Client: The target is a nuclear transport factor 2 family protein from Actinoplanes, and the starting binder is a nanobody. Both are numbered sequentially along the chain shown.
Target sequence: MTGAYPEILSRYFSSVERCDLDDLATCFGDDATLTDDGRTYHGREQIVAWRRKAGKAYEFIVEVLDWQQAEDGSYVVATNVASTVSGEPVGLMFRFTVRDQLISSLQIAP
Starting nanobody, the first baseline: QVQLQESGGGSVQAGGSLTLSCAASGYTSSIAPVGWFRQAPGKENEGVAAIFLRSGKATYADSVKGRFTISRDNAKDTVYLRMNSLKPEDTAIYYCASYLRERNGRKSYDYWGQGTQVTVSS

Predicted complex (target, then binder):
Amino acid sequence: MTGAYPEILSRYFSSVERCDLDDLATCFGDDATLTDDGRTYHGREQIVAWRRKAGKAYEFIVEVLDWQQAEDGSYVVATNVASTVSGEPVGLMFRFTVRDQLISSLQIAP
Amino acid sequence: QVQLQESGGGSVQAGGSLTLSCAASGYTSSIAPVGWFRQAPGKENEGVAAIFLRSGKATYADSVKGRFTISRDNAKDTVYLRMNSLKPEDTAIYYCASYLRERNGRKSYDYWGQGTQVTVSS
Repeated sequence: MTGAYPEILSRYFSSVERCDLDDLATCFGDDATLTDDGRTYHGREQIVAWRRKAGKAYEFIVEVLDWQQAEDGSYVVATNVASTVSGEPVGLMFRFTVRDQLISSLQIAP
Repeated sequence: QVQLQESGGGSVQAGGSLTLSCAASGYTSSIAPVGWFRQAPGKENEGVAAIFLRSGKATYADSVKGRFTISRDNAKDTVYLRMNSLKPEDTAIYYCASYLRERNGRKSYDYWGQGTQVTVSS
């Protein structure tokens, strides 16, 4: 069973595809966290720096395959990833928590 | 098992064009993106372009943007790489590659073709 897909998630993926780091930052709450590869980034500045450092965003394209809302209220989004940078992941799961219509946490895992 | 077979390579003068094909068989409906890679003598393998088969959305390496176009024909389970304005620097063995979506983890492309030689002479 699924509820409505939050608009902020669509905005997140769009900002990544457009390489718009300013828009990306505004997708997150001020004290939001992002966890990737076992490392956690706190706040908008660290999240933007993480994205800039993780290679140029325009080098990735992402295809959302499916999504669901978990029992704890978080949104779990399954994706495929395509890139021309070797060694990149090919499938990622995104777990978002949303507060006040902004992302409060994002966990990225294979 | 997914099997990939490239074709369309050859020799061409600088400024010329070639179109490569990557025919896929096996679990083609499960293939996530299809990517084109190339390896020149003495150089590391580099990505050229990739495409999602379902949506047709594509991405390109900066070195080929505006000159190369990746496309797919899902009825034929084939991906194409149209290469225009070829330069001697494009000389390489070109490989297509893919992976199965059902496999999780941070993995690179699992399935590779045998490669097709492209030679661009000045």
Every structure and every verdict here is computed; none has been measured. Take A58S first. Ala58 is in CDR2, one of the nanobody's three binding loops, and only grazes Ile61 of the target. What does the mutation do?

Consultant: The modelled interface deteriorates, so the baseline stands. Ser58 has no reliable placement against the target. Perhaps a polar hydroxyl suits the greasy Ile61 less well than a plain methyl does.

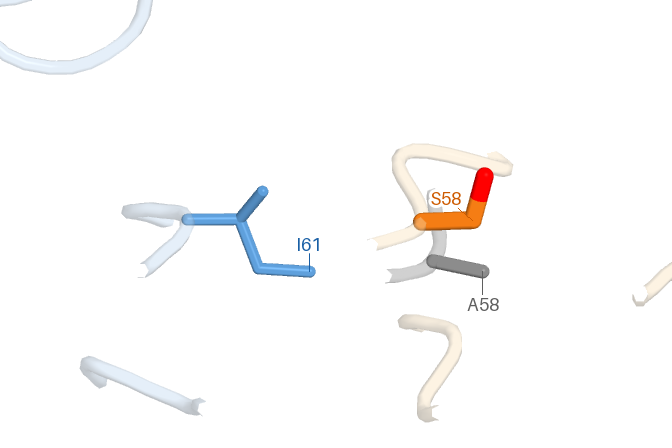
A58S beside target residue Ile61, with the old side chain gray, the new one orange and the target blue. Throughout, dashed lines are the polar contacts of just the one model drawn; the discussion ignores those that don't recur across predictions.

Client: Next, A32H/F52I/S108L. Ala32 in CDR1 rests on the target's Asn80, and Ser108 in CDR3 on Gly87. Phe52 in CDR2 covers much more: Ile61, Val62, Glu63, Asn80, Val81 and Ala82.

Consultant: With this triple mutant, the interface deteriorates sharply in the predictions. None of the three new side chains can be placed with confidence. Isoleucine has no aromatic ring to spread over the patch Phe52 covers, which may matter, but the three mutations can't be separated. The baseline is unchanged.

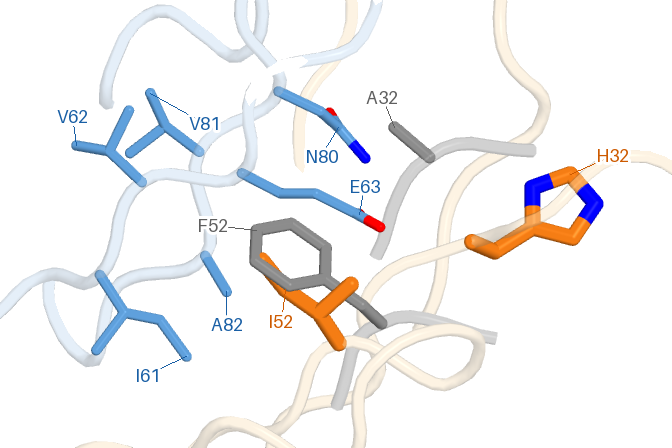
F52I and A32H, with target residues Ile61, Val62, Glu63, Asn80, Val81 and Ala82.

Client: Then P33R/S108D/Y109F. Pro33 in CDR1 sits against the target's Ala82, Ser108 against Gly87, and Tyr109, also in CDR3, lightly meets Ser83 and Val90.

Consultant: Again a sharp predicted deterioration, and the mutant is dropped. The model finds no dependable position for Arg33, Asp108 or Phe109. One plausible factor is the charge on Arg33, which has little to pair with at Ala82. Which mutation does the damage remains open.

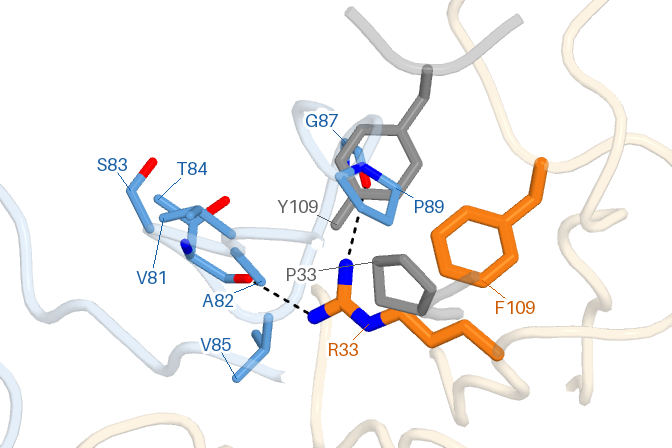
P33R and Y109F, near target residues Val81, Ala82, Ser83, Thr84, Val85, Gly87 and Pro89.

Client: What about A32V alone? Ala32 still rests on Asn80 of the target.

Consultant: This single mutation makes the modelled interface deteriorate badly, so Ala32 stays. Val32 has no trustworthy placement. There may be little room for extra bulk here in the baseline's pose, though the contacts don't prove it.

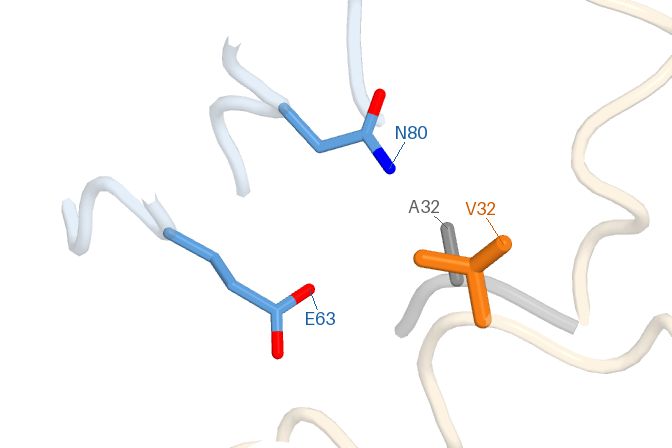
A32V, with target residues Glu63 and Asn80.

Client: Now three CDR3 positions together, R101M/R106G/S108R. Arg101 lies on the target's Leu65 and hydrogen-bonds to Asn80. Arg106 forms a salt bridge with Asp36 and packs against Pro89 and Pro110. Ser108 touches Gly87.

Consultant: The predicted interface deteriorates by a wide margin, and the baseline holds. No confident contacts remain for the new residues. R106G removes the positive partner of Asp36, and R101M removes a side chain that hydrogen-bonds to Asn80. Either loss could contribute, but the mutant doesn't tell them apart.

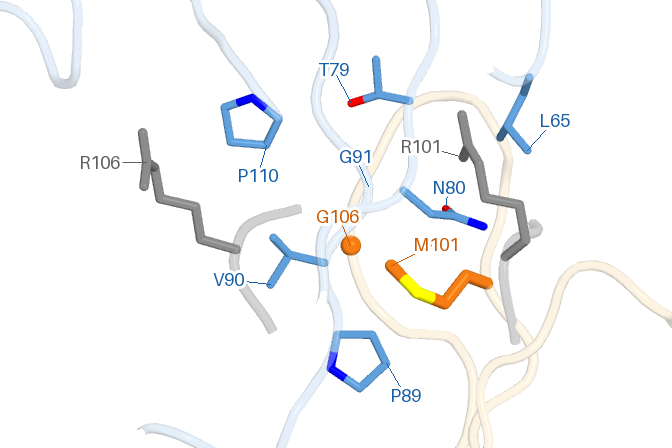
R101M and R106G, with target residues Leu65, Thr79, Asn80, Pro89, Val90, Gly91 and Pro110.

Client: Staying in CDR3, consider K107M. Lys107 has only light contact with the target's Glu88, Pro89 and Val90.

Consultant: The interface is predicted to deteriorate, and the mutation isn't kept. The whole pose shifts. Met107 now packs against Asn80, Pro33 and Tyr99 reach Pro89, and the backbone of Ala61 hydrogen-bonds to Thr84. In exchange, Tyr99 leaves Val90, Arg106 leaves Pro89 and Ser108 leaves Gly87. Losing a positive charge close to Glu88 may be part of the cost.

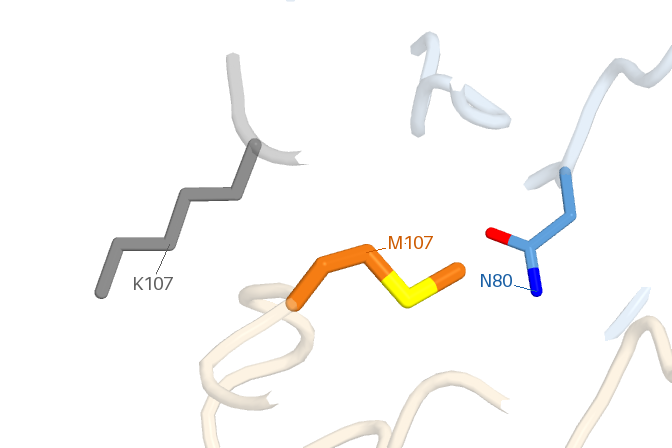
K107M near target residue Asn80, with the old binder laid onto the new pose.

Client: And P33L/A58S/S108T? Pro33 touches Ala82 of the target, Ala58 grazes Ile61, and Ser108 sits on Gly87.

Consultant: Here the modelled interface improves, and all three mutations enter the baseline. Leu33 covers Pro89 as well as Ala82, Thr108 packs on Glu88 and Pro89, and Ser58 still just brushes Ile61. The pose shifts too: Phe37 gains Gly87, Lys57 packs on Glu17, and Tyr99 trades Val90 for Pro89, while Arg106 loses Pro89. Leucine's larger apolar side chain plausibly suits Ala82 and Pro89. A58S alone is unfavorable in the starting design, but how the gain divides among the three is unknown.

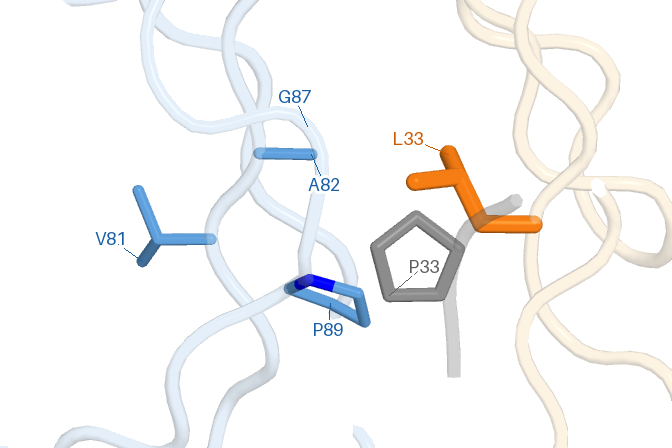
P33L, with target residues Val81, Ala82, Gly87 and Pro89.

Client: On that new baseline, try F52I/S55N/R101Q. Phe52 contacts the target's Ile61, Val62, Glu63, Asn80 and Ala82. Ser55, also in CDR2, skims Glu63, and Arg101 packs on Leu65.

Consultant: The outcome is a severe predicted deterioration, so none of these is carried forward. Ile52, Asn55 and Gln101 all lack a confident position. Losing the aromatic ring at 52 is a reasonable suspect, as in the earlier mutant with F52I, but both mutants carry other mutations.

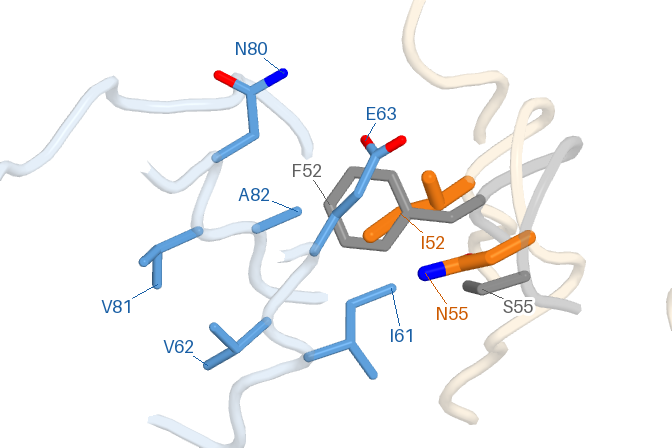
F52I and S55N, with target residues Ile61, Val62, Glu63, Asn80, Val81 and Ala82.

Client: How does L33V/S58G/T108M fare? Leu33 packs on Ala82 and Pro89 of the target, Ser58 grazes Ile61, and Thr108 lies against Glu88 and Pro89.

Consultant: It fares poorly: the computed interface deteriorates sharply, and the baseline remains. The three replacements have no dependable contacts. Valine is apolar like leucine but smaller, so it may cover Ala82 and Pro89 less fully. The other two mutations could be equally responsible.

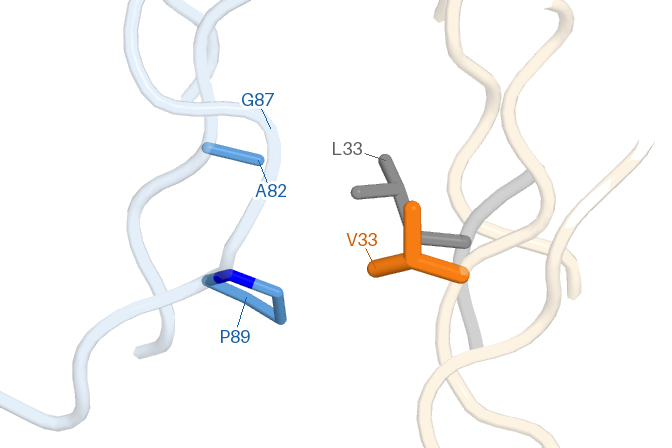
L33V, with target residues Ala82, Gly87 and Pro89.

Client: Then L33F/R54L/R101Y. Leu33 has the same two partners, Arg54 in CDR2 makes a salt bridge with the target's Glu63, and Arg101 packs on Leu65.

Consultant: The modelled interface deteriorates strongly, even though many contacts survive. Phe33 keeps Ala82 and Pro89. Tyr101 packs on Asn80 and Pro89 and hydrogen-bonds to the backbone of Pro89, while Ser55 gains hydrogen bonds to Glu63. Leu54, however, just skims Glu63. An uncharged leucine can't replace the salt bridge, which may explain part of the loss. The baseline doesn't move.

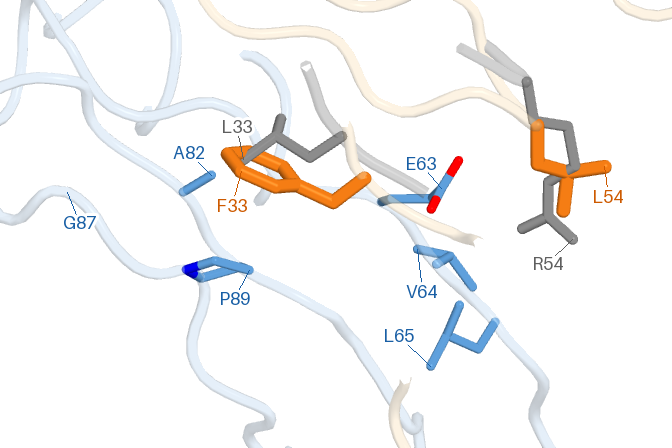
L33F and R54L, with target residues Glu63, Val64, Leu65, Ala82, Gly87 and Pro89.

Client: Consider S55K by itself. Ser55 makes slight contact with Glu63 of the target.

Consultant: The interface deteriorates in the model, and Ser55 is retained. Lys55 meets Glu63 just as lightly as serine does. Opposite charges would suggest a benefit, so the contacts leave this result unexplained.

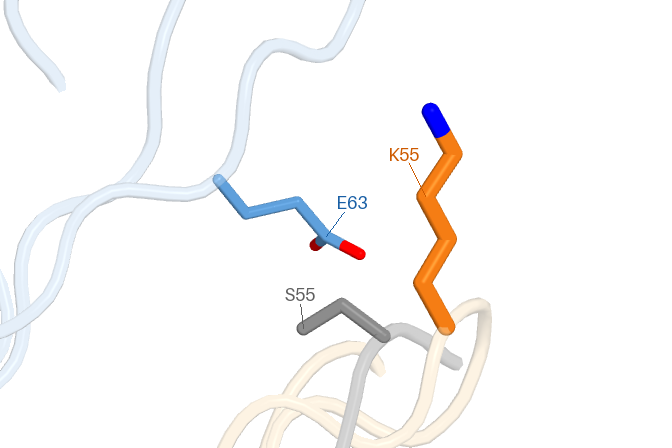
S55K beside target residue Glu63.

Client: Next is F52L/Y99R/T108E. Phe52 keeps its broad contact with the target's Ile61, Val62, Glu63, Asn80 and Ala82. Tyr99 in CDR3 packs on Gly87, Glu88 and Pro89, and Thr108 on Glu88 and Pro89.

Consultant: A marked deterioration is predicted, and the mutant is set aside. Leu52 holds Ile61, Val62 and Glu63 but loses Asn80 and Ala82. Arg99 moves to Val90, and Glu108 has no lasting contact. A negative side chain at 108 would probably be repelled by Glu88, though the blame can't be divided from this mutant alone.

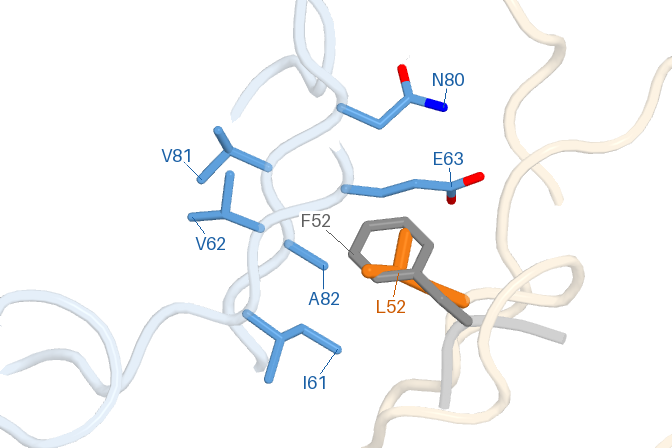
F52L, with target residues Ile61, Val62, Glu63, Asn80, Val81 and Ala82.

Client: And F52L with nothing else changed? The old contacts of Phe52 are as before.

Consultant: Alone, it still causes a large predicted deterioration, so Phe52 stays. Leu52 has no reliable placement. Leucine is apolar but not aromatic, which suggests that greasiness is not enough here and that the flat ring matters.

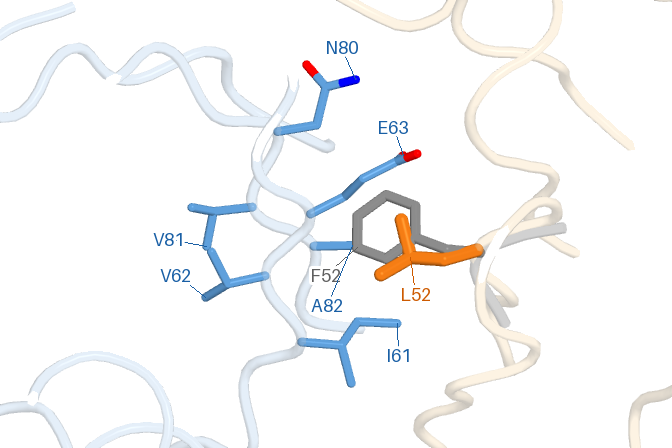
F52L as a single mutation, with target residues Ile61, Val62, Glu63, Asn80, Val81 and Ala82.

Client: What of S30N/F52L/S58A? Ser30 in CDR1 has no steady contact with the target, Phe52 covers its usual patch, and Ser58 grazes Ile61.

Consultant: The modelled interface deteriorates heavily once more, leaving the baseline as it is. No new residue is confidently placed. F52L is damaging enough alone to account for this, so the mutant says little about Asn30 or Ala58.

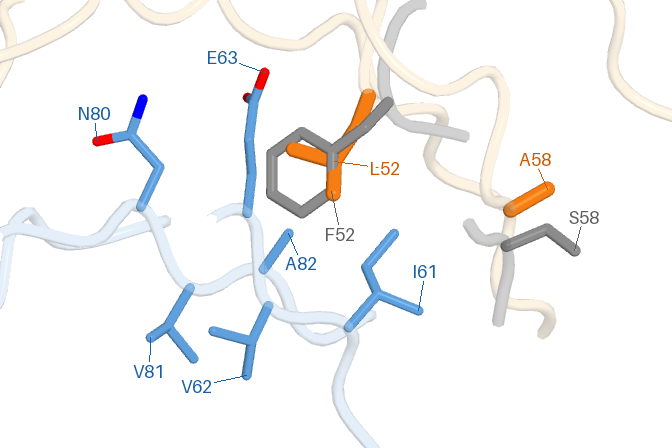
F52L and S58A, with target residues Ile61, Val62, Glu63, Asn80, Val81 and Ala82.

Client: Back to position 32 with A32I. In the present baseline, Ala32 has no steady contact with the target.

Consultant: The predicted interface improves, and Ile32 joins the baseline. It only brushes Asn80. Elsewhere, Ser55 packs on Glu63 and hydrogen-bonds to it through both backbone and side chain, while Phe52 gives up Val62. Why isoleucine helps isn't clear from its own contacts. A32V fails in the starting design, before the pose shifts, so the surroundings may decide how much bulk is tolerated.

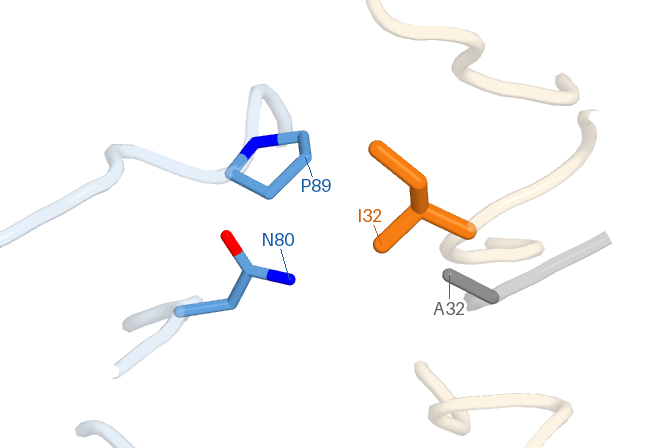
A32I, with target residues Asn80 and Pro89.

Client: Now S30G. Ser30 still has no steady partner on the target.

Consultant: The modelled interface stays level, and serine is kept. Gly30 has no steady contact either, so a neutral result is unsurprising.

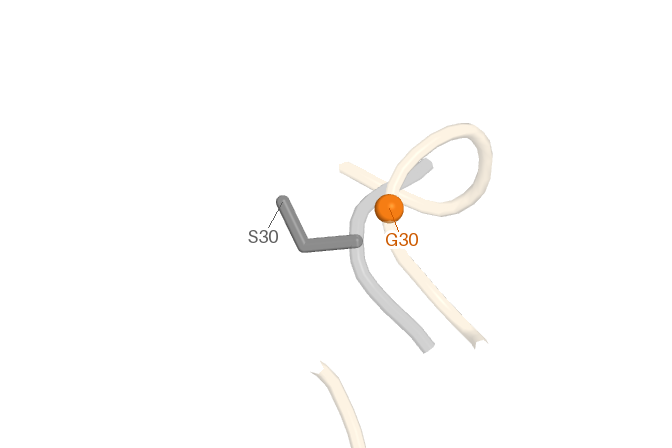
S30G, with no target residue close enough to be drawn.

Client: And L53R? Leu53 in CDR2 likewise lacks a steady contact with the target.

Consultant: Little changes overall: the predicted interface neither improves nor deteriorates appreciably, and Leu53 remains. Arg53 finds no steady partner. Ile32 does pack on Asn80 and Phe52 regains Val62, but these gains bring no clear benefit.

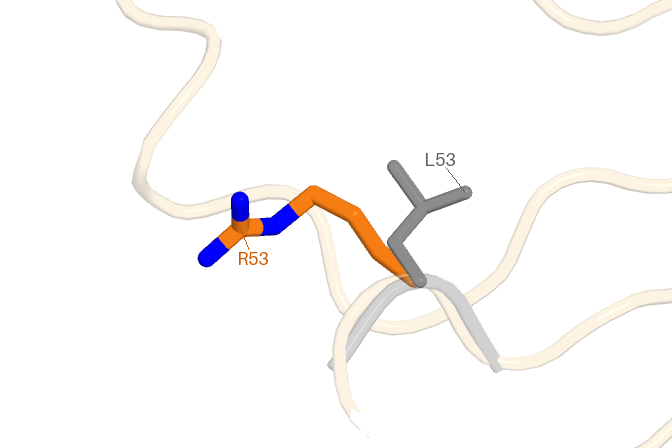
L53R, with no target residue close enough to be drawn.

Client: Which design is the overall best, and what does this target want from a binder?

Consultant: The best is the baseline carrying A32I/P33L/A58S/S108T. Its interface is predicted to be far better than the starting one, with moderate confidence in the model.
Final nanobody: QVQLQESGGGSVQAGGSLTLSCAASGYTSSIILVGWFRQAPGKENEGVAAIFLRSGKSTYADSVKGRFTISRDNAKDTVYLRMNSLKPEDTAIYYCASYLRERNGRKTYDYWGQGTQVTVSS

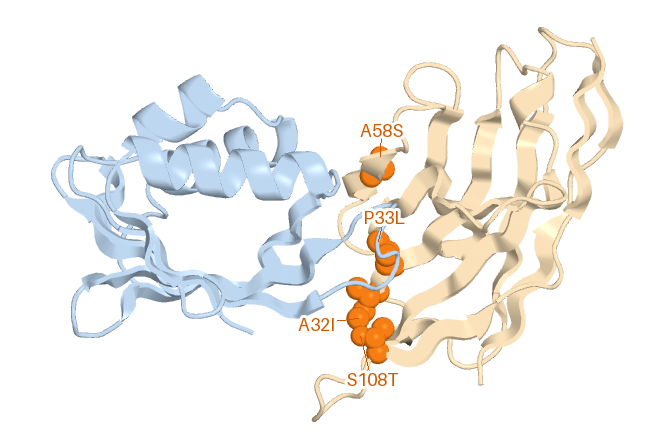
The whole final complex, target pale blue and binder pale orange, with the side chains that differ from the start as orange spheres.

The predictions favor an aromatic side chain at position 52, where Phe52 covers the target's Ile61, Glu63, Asn80, Val81 and Ala82. Leucine alone fails there, and isoleucine appears only in failing combinations. At 33, they favor an apolar side chain the size of leucine against Ala82 and Pro89. Arginine, valine and phenylalanine all appear in poor mutants, but never alone.

At 55, keep a small polar residue: serine hydrogen-bonds to Glu63, and lysine is worse. Lys57 pairs with Glu17 and Lys65 with Glu59, so positive charge suits these acidic spots, though neither position is tested. Asp62 sits close to Glu59, a like-charge clash also left untested.

In CDR3, Tyr99 and Thr108 share the stretch from Gly87 to Pro89, and Arg101 hydrogen-bonds to Asn80. Their replacements come only in combinations, so keeping them is the cautious choice. Avoid adding negative charge near Glu88. Position 32 depends on context, with isoleucine favored only in the later pose, while positions 30 and 53 seem free to vary, at least to glycine and arginine respectively.